# A helical minibinder against the MpsC domain protein

The target was the Na+-translocating membrane potential-generating system MpsC domain-containing protein from a Bacillota bacterium, possibly just one domain of it. Its binding site combined a largely hydrophobic helical surface with loops that offered backbone and side-chain hydrogen bonds.

Target sequence: MYKEKVRINKIINELLSFLLKENATSIHININDSDNEVKITILGNVKDFNKDKLNKLKRKLIGSRSEGIEELFWELVGDMNINDELNLLGTMIDESSIDLINSKCLKICVLRKKLKKG

Starting binder, 88 residues: NEEEIKEIAKFVYSLVKLLKAAKGKEGKEKILKFLRKNEEGIEKKAKSQEVKSLKSFLEVLLEAFKKNGKFSVESEEEILKIVREILQ

Here is the predicted structure of the unmutated complex.
Amino acid sequence: MYKEKVRINKIINELLSFLLKENATSIHININDSDNEVKITILGNVKDFNKDKLNKLKRKLIGSRSEGIEELFWELVGDMNINDELNLLGTMIDESSIDLINSKCLKICVLRKKLKKG
Amino acid sequence: NEEEIKEIAKFVYSLVKLLKAAKGKEGKEKILKFLRKNEEGIEKKAKSQEVKSLKSFLEVLLEAFKKNGKFSVESEEEILKIVREILQ
């Protein structure tokens, strides 16, 4: 559907914007669009990304997609009635994983399941 | 059951985060309207023993929101802590 691609693009943009704000270099984005889900992986080399920042990011990205709430979120975004869209990224995704590899590479993977016809 | 508890926890977690992020009176009013419309549905979802505990939590949240039309930052953070533990 037309709206779904716009929503995927929004998720990518929020993740990219986060890495850019953290002054990440060597940013890589992979999108795996399969029959049942879309998996977005973003990597970036970060400096001084400590455990506290990592834990805060993990909390923001807890997959908490819930019927009704996600649609309310999209309505509020469309009306420009919302702040801090990274903090709400979890409302748009089903699962996430965040790893900091060798204290240098931040890897963020989010998963969004596709809805069945109905 | 455990799946039901997780679904209610996801609902609460997303709702509280959305309330924190909503801009001004207009944004918050849209969320209030959504909550009033869904109040009965929330109670129907909260039937297991663990869900009864979360249901009581949701009832306190909804009652406070109805009485004040506001949501305090301290209440929101405390709710988020509880719900995060359920989701983890």
């Amino acid at each position: 559907m037309y709206k779904e691609k716009v929503r995927i693009n929004k998720i990518i943009n929020e993740l990219l914007s986060f890495l850019l704000k953290e002054n990440a270099t060597s940013i890589h984005i992979n999108i795996n669009d399969s029959d049942n889900e879309v998996k977005i992986t973003i990597l970036g080399n970060v400096k001084d990304f400590n455990k506290d920042k990592l834990n805060k990011l993990k909390r923001k990205l807890i997959g908490s997609r819930s019927e009704g709430i996600e649609e309310l979120f999209w309505e509020l975004v469309g009306d420009m009635n919302i702040n801090d869209e990274l903090n709400l990224l979890g409302t748009m995704i089903d699962e996430s994983s965040i790893d900091l590899i060798n204290s240098k590479c931040l890897k963020i993977c989010v998963l969004r399941k596709k809805l069945k016809k109905g | 059951n455990e799946e039901e508890i997780k679904e209610i926890a996801k609902f609460v977690y997303s709702l509280v985060k959305l309330l924190k992020a909503a801009k001004g009176k207009e944004g918050k009013e849209k969320i209030l309207k959504f909550l009033r419309k869904n109040e009965e549905g929330i109670e129907k979802k909260a039937k297991s023993q663990e869900v009864k505990s979360l249901k009581s939590f949701l009832e306190v949240l909804l009652e406070a929101f109805k009485k004040n039309g506001k949501f305090s930052v301290e209440s929101e953070e405390e709710i988020l802590k509880i719900v995060r533990e359920i989701l983890q």

On the target, Ile69, Leu72, Phe73 and Leu76 formed the hydrophobic patch, flanked by the Ile62–Ser66 and Asp79–Asn81 loops. The binder met this site mainly through helix 1 and the loop after it, with support from helices 2 and 4.

All structures and binding outcomes here were predicted by computer, and none came from an experiment. Every mutation was in the binder, and each variant was built from and compared with the running best, initially the starting design.

## Helix 1 and its flanking contacts

Methionine in place of Ala21, with histidine in place of Lys30, was predicted to weaken binding. Ala21, at the end of helix 1, had rested against target Leu88 and formed a backbone hydrogen bond with target Asn83. Lys30 in helix 2 had made a salt bridge to target Asp79. The variant could not be placed reliably, so crowding by methionine and loss of the charge pair were only plausible causes.

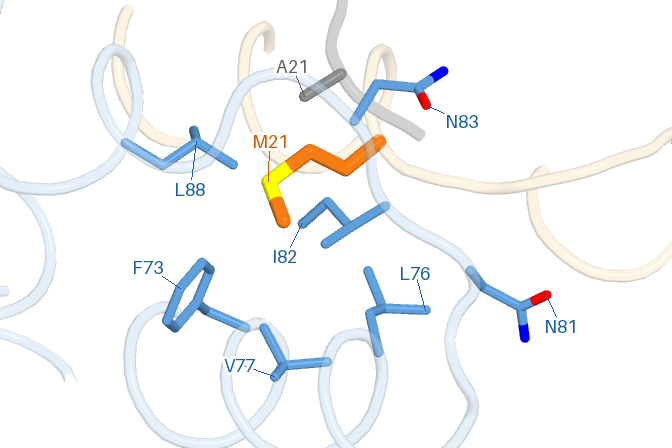
Methionine in place of Ala21, overlaid on the earlier pose near target Phe73, Asn83 and Leu88, with the old side chain gray, the new one orange and target residues blue. Here and below, any dashes link polar atoms that lie close in one sampled model; the discussion ignores those that don't recur across predictions.

Computed binding went down with tyrosine in place of Lys10 and isoleucine in place of Ala22. Lys10 in helix 1 had leaned on target Ser64, while Ala22 in the loop only grazed target Asn81. An aromatic ring may have suited the polar surroundings less well than a flexible lysine, but the new arrangement was uncertain.

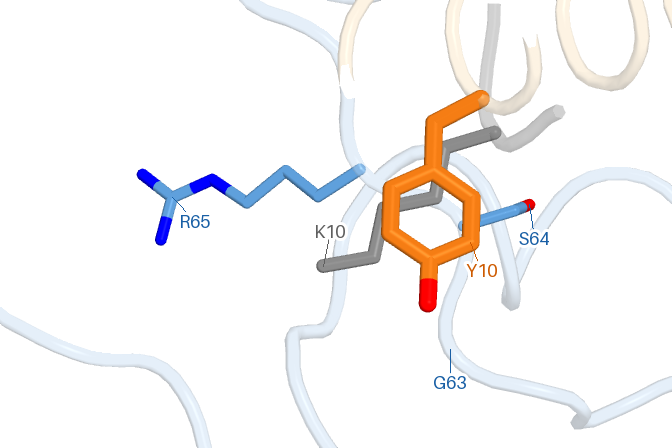
Tyrosine in place of Lys10, beside target Gly63, Ser64 and Arg65.

A variant with histidine in place of Glu7, lysine in place of Ser14 and leucine in place of Lys23 was predicted to bind far worse. Ser14 in helix 1 had hydrogen-bonded to target Ser64 while tucked against target Ile69 and Thr91, a space probably too tight for lysine. Glu7 had lacked a steady partner, and Lys23 had paired its backbone with that of target Asn81. No dependable structure emerged to separate these effects.

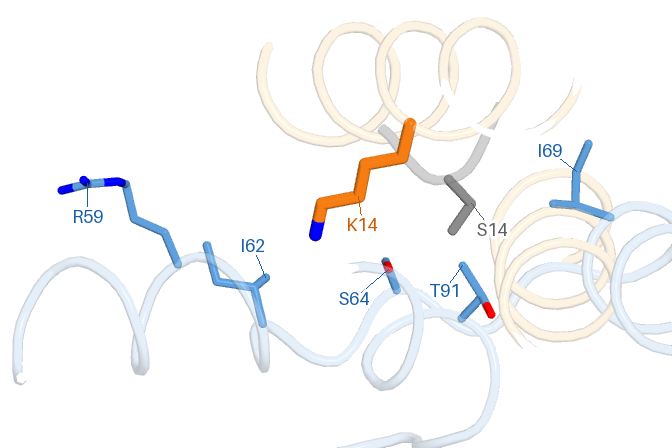
Lysine in place of Ser14, overlaid on the earlier pose among target Ser64, Ile69 and Thr91.

Valine in place of Lys17, together with leucine in place of Glu26, was predicted to destabilize the complex. Lys17 had reached from helix 1 to hydrogen-bond with the backbone of target Lys60 and Asn87, whereas Glu26 in helix 2 hardly met the target. Valine's side chain cannot donate such bonds, which offered a likely explanation, although the variant's placement was unresolved.

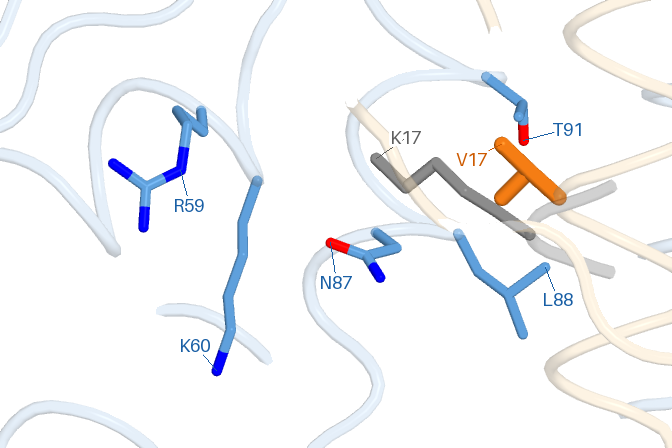
Valine in place of Lys17, near target Lys60, Asn87 and Thr91.

Computed binding fell sharply with aspartate in place of Leu15 and tyrosine in place of Arg84. Leu15 in helix 1 had covered target Ile69, and Arg84 in helix 4 had lain against target Arg59 and Ile62. No trustworthy pose was found, but putting a carboxylate against the hydrophobic patch may have cost more than any relief of repulsion between the arginines could repay.

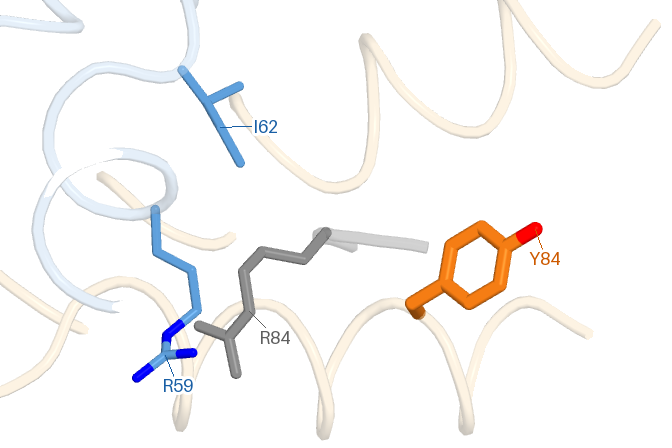
Tyrosine in place of Arg84, overlaid on the earlier pose beside target Arg59 and Ile62.

With proline in place of Lys10 and aspartate in place of Glu26, the design was predicted to bind worse. The original residues had made modest contact, Lys10 with target Ser64 and Glu26 faintly with target Asn81. Proline lacks the amide hydrogen that a helix needs and may have distorted helix 1, though the model was too uncertain to show this.

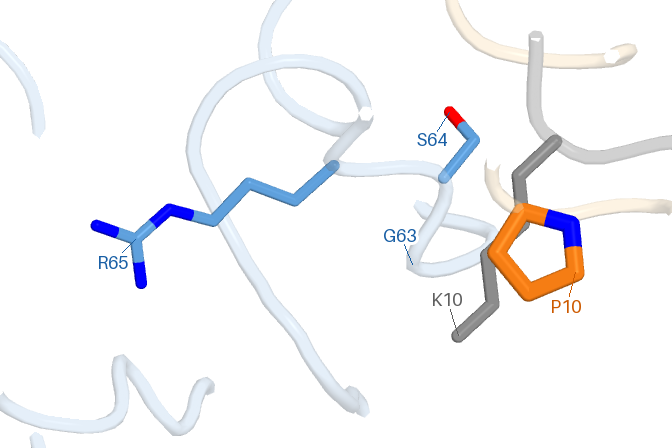
Proline in place of Lys10, overlaid on the earlier pose near target Gly63, Ser64 and Arg65.

## The loop after helix 1

Valine in place of Ala22 and serine in place of Gly24 were predicted to strengthen binding, and this variant became the running best. Val22 settled against target Leu76 and Met80, while Ser24 hydrogen-bonded to target Asp79 through both backbone and side chain. The backbones of binder Ala21 and Lys23 now paired with target Asn81 and Asp79, respectively. This closer fit between the loops apparently outweighed the losses: binder Lys30 gave up its salt bridge to target Asp79, and both it and binder Leu18 left target Leu76.

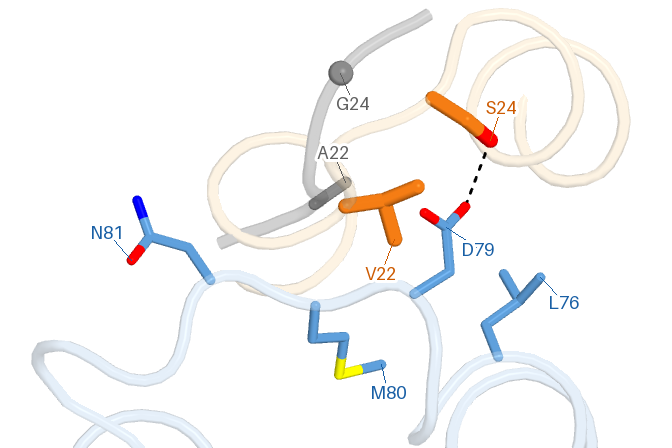
Valine in place of Ala22 and serine in place of Gly24, with target Leu76, Asp79, Met80 and Asn81.

## The faces of helices 1 and 2

Isoleucine in place of Tyr13, glutamine in place of Lys17 and isoleucine in place of Ala21 were predicted to destabilize the complex greatly. Tyr13 in helix 1 had hydrogen-bonded to the backbone of target Arg59, Lys17 had held its own backbone partners, and Ala21 had fitted against target Met80 and Leu88. Lost hydrogen bonds and added bulk at position 21 could both have contributed, but no clear binding mode remained to inspect.

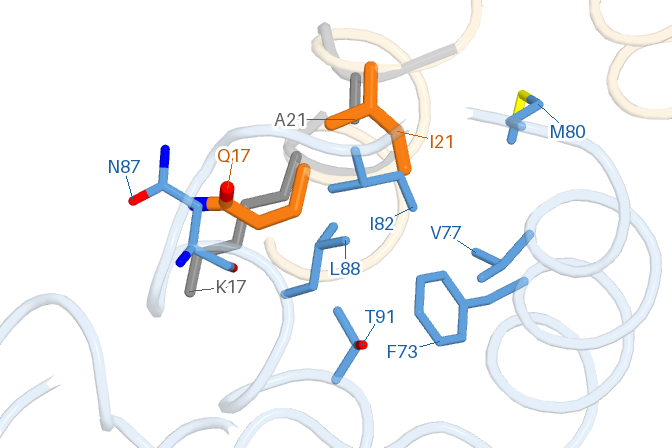
Isoleucine in place of Ala21 and glutamine in place of Lys17, near target Phe73, Met80, Asn87 and Leu88.

Glutamine in place of Lys30 plus arginine in place of Ile31 sent computed binding steeply down. In the running best, Lys30 formed a salt bridge with target Glu75, and Ile31 in helix 2 lay on target Leu72 and Leu76. The new geometry was unreliable, but a charged arginine was probably a poor match for those leucines, and glutamine could not preserve the salt bridge.

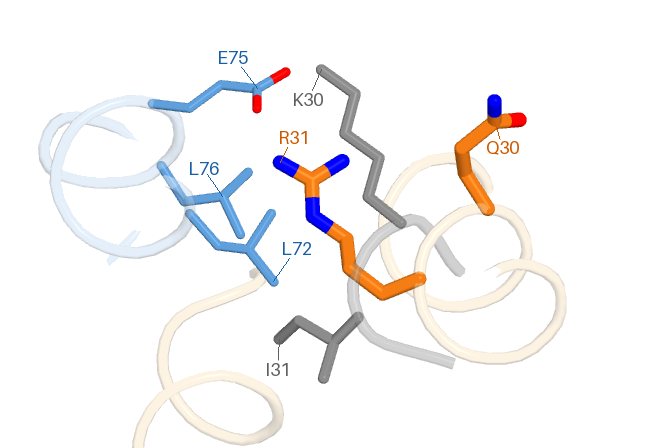
Arginine in place of Ile31 and glutamine in place of Lys30, overlaid on the earlier pose by target Leu72, Glu75 and Leu76.

Alanine in place of Ser14, combined with glutamate in place of Ile31, was predicted to weaken binding severely. Alanine removed the hydroxyl that had bonded to target Ser64, and glutamate put a charge where isoleucine had met target Leu72 and Leu76. Either could have mattered, and the variant gave no settled pose.

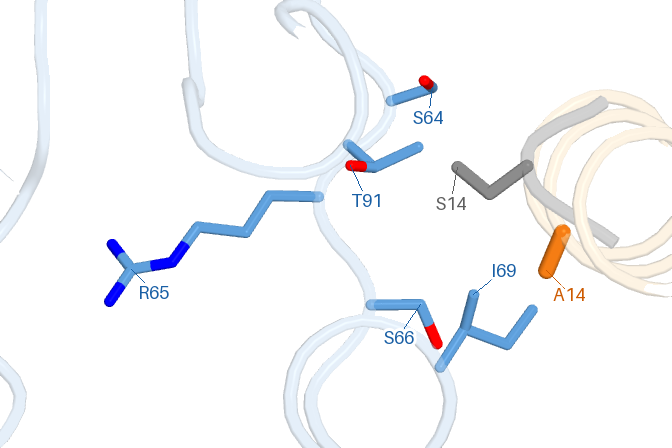
Alanine in place of Ser14, overlaid on the earlier pose near target Ser64, Ile69 and Thr91.

The variant carrying isoleucine in place of Lys17 and glutamate in place of Lys23 was predicted to bind worse. Ile17 touched target Asn87 and Leu88 but lacked lysine's hydrogen bonds. Glu23 kept contact with target Asn81 while losing the backbone pairing with target Asp79, and binder Tyr13 let go of target Arg59 and Ile62. Hydrophobic contact at position 17 seemed a poor substitute for polar anchoring.

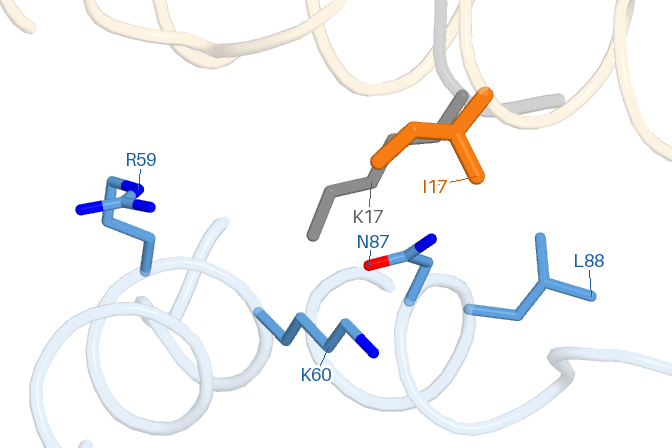
Isoleucine in place of Lys17, beside target Lys60, Asn87 and Leu88.

A large drop in computed binding followed tyrosine in place of Phe11, leucine in place of Lys17 and alanine in place of Leu18. Along helix 1, Phe11 had contacted target Ile69, and Leu18 had nestled among target Leu72, Phe73 and Met80. Alanine probably left a gap there just as leucine removed the hydrogen bonds of Lys17, although no reliable structure confirmed it.

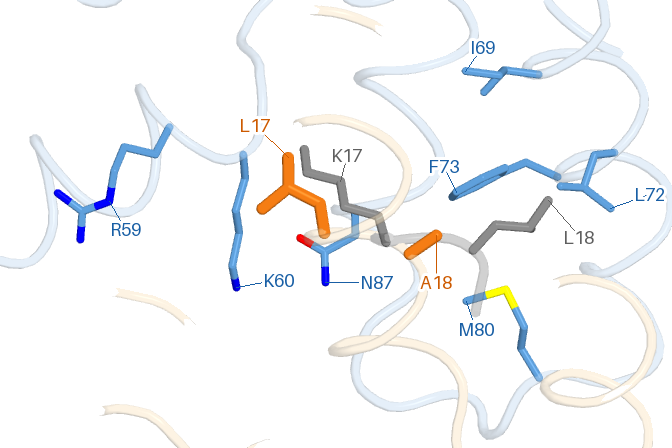
Alanine in place of Leu18 and leucine in place of Lys17, with target Lys60, Leu72, Phe73, Met80 and Asn87.

## Helices 1 and 4 around target Ile62

Alanine in place of Ser14 with proline in place of Leu87 left computed binding essentially unchanged, and the running best was kept. Ala14 still touched target Ile69 but had no hydrogen bonds to target Ser64. Pro87 in helix 4 lost leucine's contact with target Ile62, and binder Tyr13 also disengaged. The contacts did not explain why these losses cost so little. The result did suggest that glutamate at position 31 had been the main liability in the earlier Ala14 variant.

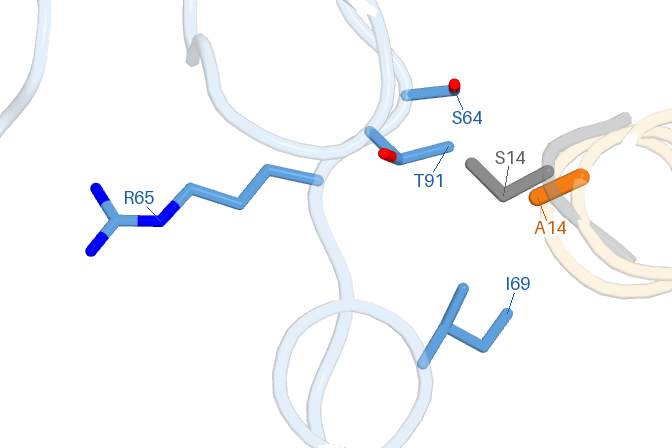
Alanine in place of Ser14, with target Ser64, Arg65, Ile69 and Thr91.

Asparagine in place of Tyr13, asparagine in place of Ser24 and leucine in place of Arg84 were predicted to weaken binding greatly. Tyr13 and Arg84 had both covered target Ile62, and Ser24 had gripped target Asp79. A short polar residue at position 13 may have left that isoleucine exposed, and the loop pairing may also have suffered. The complex could not be modelled with confidence.

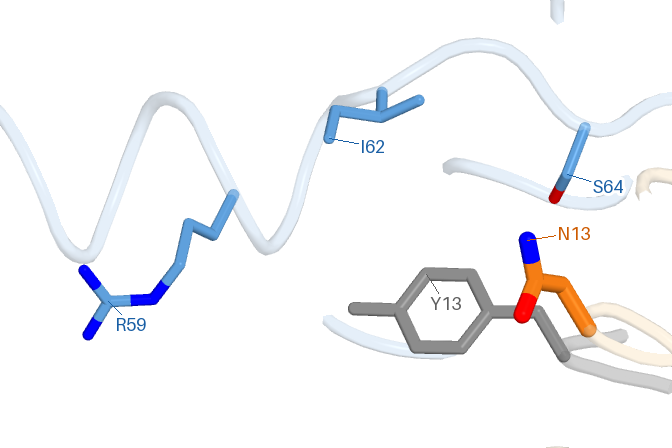
Asparagine in place of Tyr13, near target Arg59, Ile62 and Ser64.

Computed binding went up with leucine in place of Tyr13 and threonine in place of Ser75, and both were carried forward. Leu13 stayed against target Ile62 and Ser64 without tyrosine's hydrogen bond to target Arg59, and binder Lys17 gained contact with target Thr91. Nonpolar fit thus appeared to matter more here than the hydroxyl. Position 75 in helix 4 had no steady target contact before or after, though an indirect contribution remained possible.

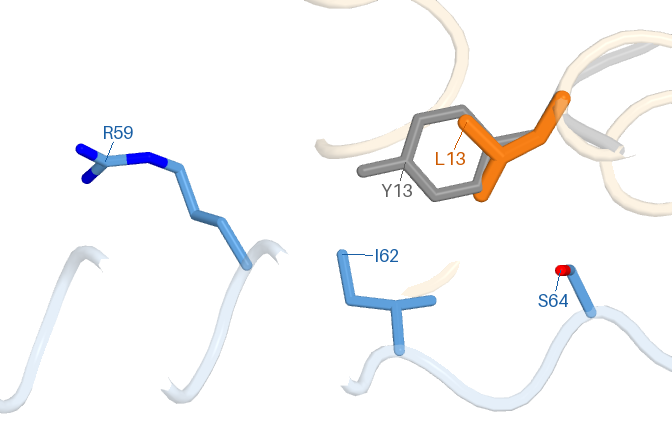
Leucine in place of Tyr13, near target Arg59, Ile62 and Ser64.

## Binder loops outside the contact surface

Leucine in place of Ile42 and leucine in place of Phe71 were predicted to destabilize the complex. Neither loop position engaged the target consistently in either design, so contacts offered no explanation. The binder's own packing may have changed.

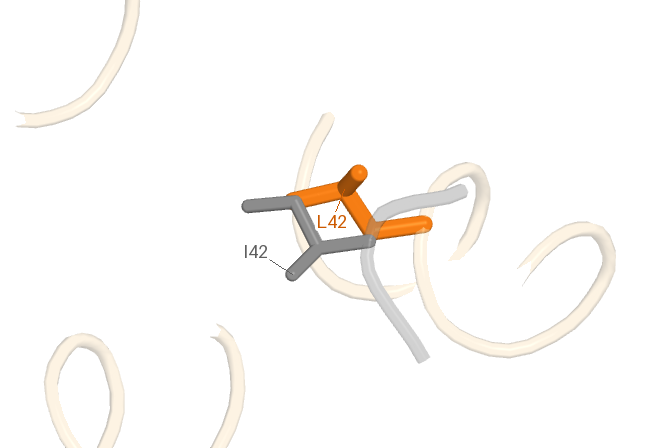
Leucine in place of Ile42, with no target residue near enough to be drawn.

## The rim around target Ser66 and Ile69

Glutamine in place of Phe11, glutamate in place of Lys23 and histidine in place of Phe34 were predicted to stabilize the complex, giving a new running best. Gln11 kept contact with target Ile69 and hydrogen-bonded to target Ser66, which binder Glu7 now reached too. Glu23 retained the backbone pairing with target Asp79 and added a hydrogen bond to target Asn81. His34 in helix 2 stayed on target Ile69 and Leu72 but left target Gly68. The polar gains apparently outweighed some lost packing by binder Ser14, Lys17 and Leu18.

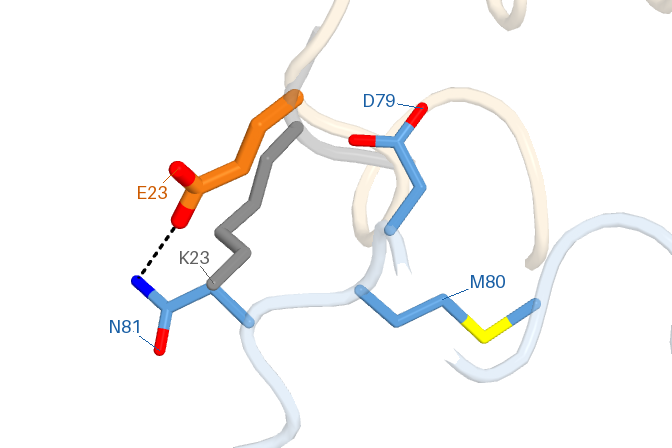
Glutamate in place of Lys23, beside target Asp79, Met80 and Asn81.

With phenylalanine in place of Gln11 and phenylalanine in place of His34, the design was predicted to bind far worse. The earlier packing returned, but the hydrogen bonds to target Ser66 disappeared, as did the bond from binder Ser14 to the backbone of target Ser64. Because Glu23 remained, this reversal showed that Gln11 and His34 mattered as a pair, without separating them. This rim seemed to prefer side chains able to combine packing with polarity.

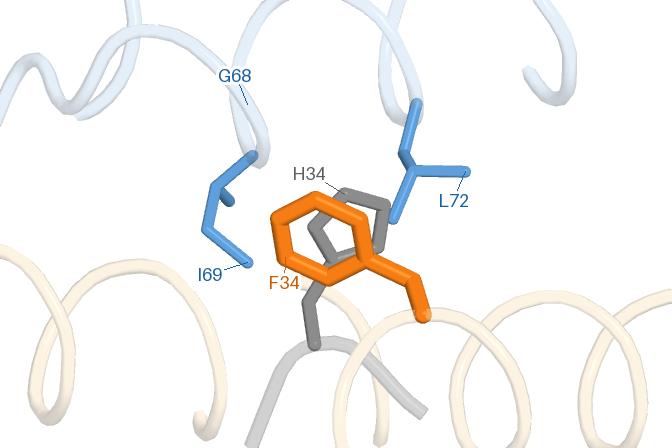
Phenylalanine in place of His34, with the earlier binder overlaid on the new pose near target Gly68, Ile69 and Leu72.

## The whole interface

The best design overall carried Gln11, Leu13, Val22, Glu23, Ser24, His34 and Thr75. It was predicted to bind far better than the starting design, and its interface was modelled with confidence.

Final binder: NEEEIKEIAKQVLSLVKLLKAVESKEGKEKILKHLRKNEEGIEKKAKSQEVKSLKSFLEVLLEAFKKNGKFSVETEEEILKIVREILQ

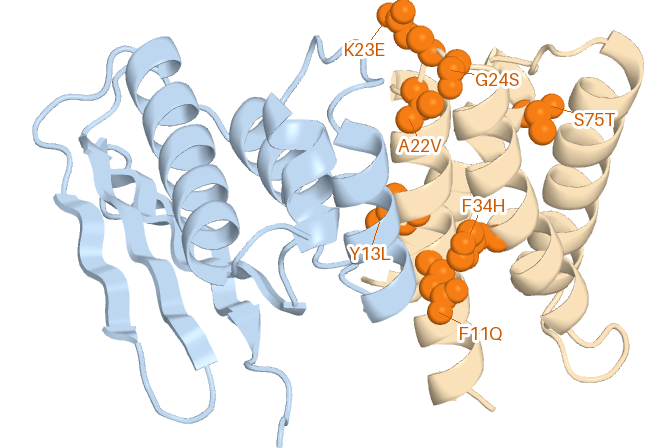
The whole final complex, with the target pale blue, the binder pale orange and side chains that differ from the start as orange spheres.

The predictions favored a hydrophobic center bordered by hydrogen bonds. In the center, binder Leu15, Leu18 and Ile31 covered target Ile69, Phe73 and Leu76, while binder Leu13 met target Ile62 to one side. Binder Lys17 anchored helix 1 to the target backbone, and every variant replacing it fared worse, though always alongside other mutations. Small residues suited binder positions 14 and 21. In the binder's loop, Val22 with Ser24 was favored against target Met80 and Asp79, and at the rim Gln11 with His34 was preferred to a pair of phenylalanines around target Ser66 and Ile69.

With the caution that mutations came in groups, the predictions argued against charge at binder positions 15 and 31, bulk at 14 and 21, a shortened side chain at 18, proline within helix 1, and trading the hydrogen bonds of Lys17 for hydrophobic contact.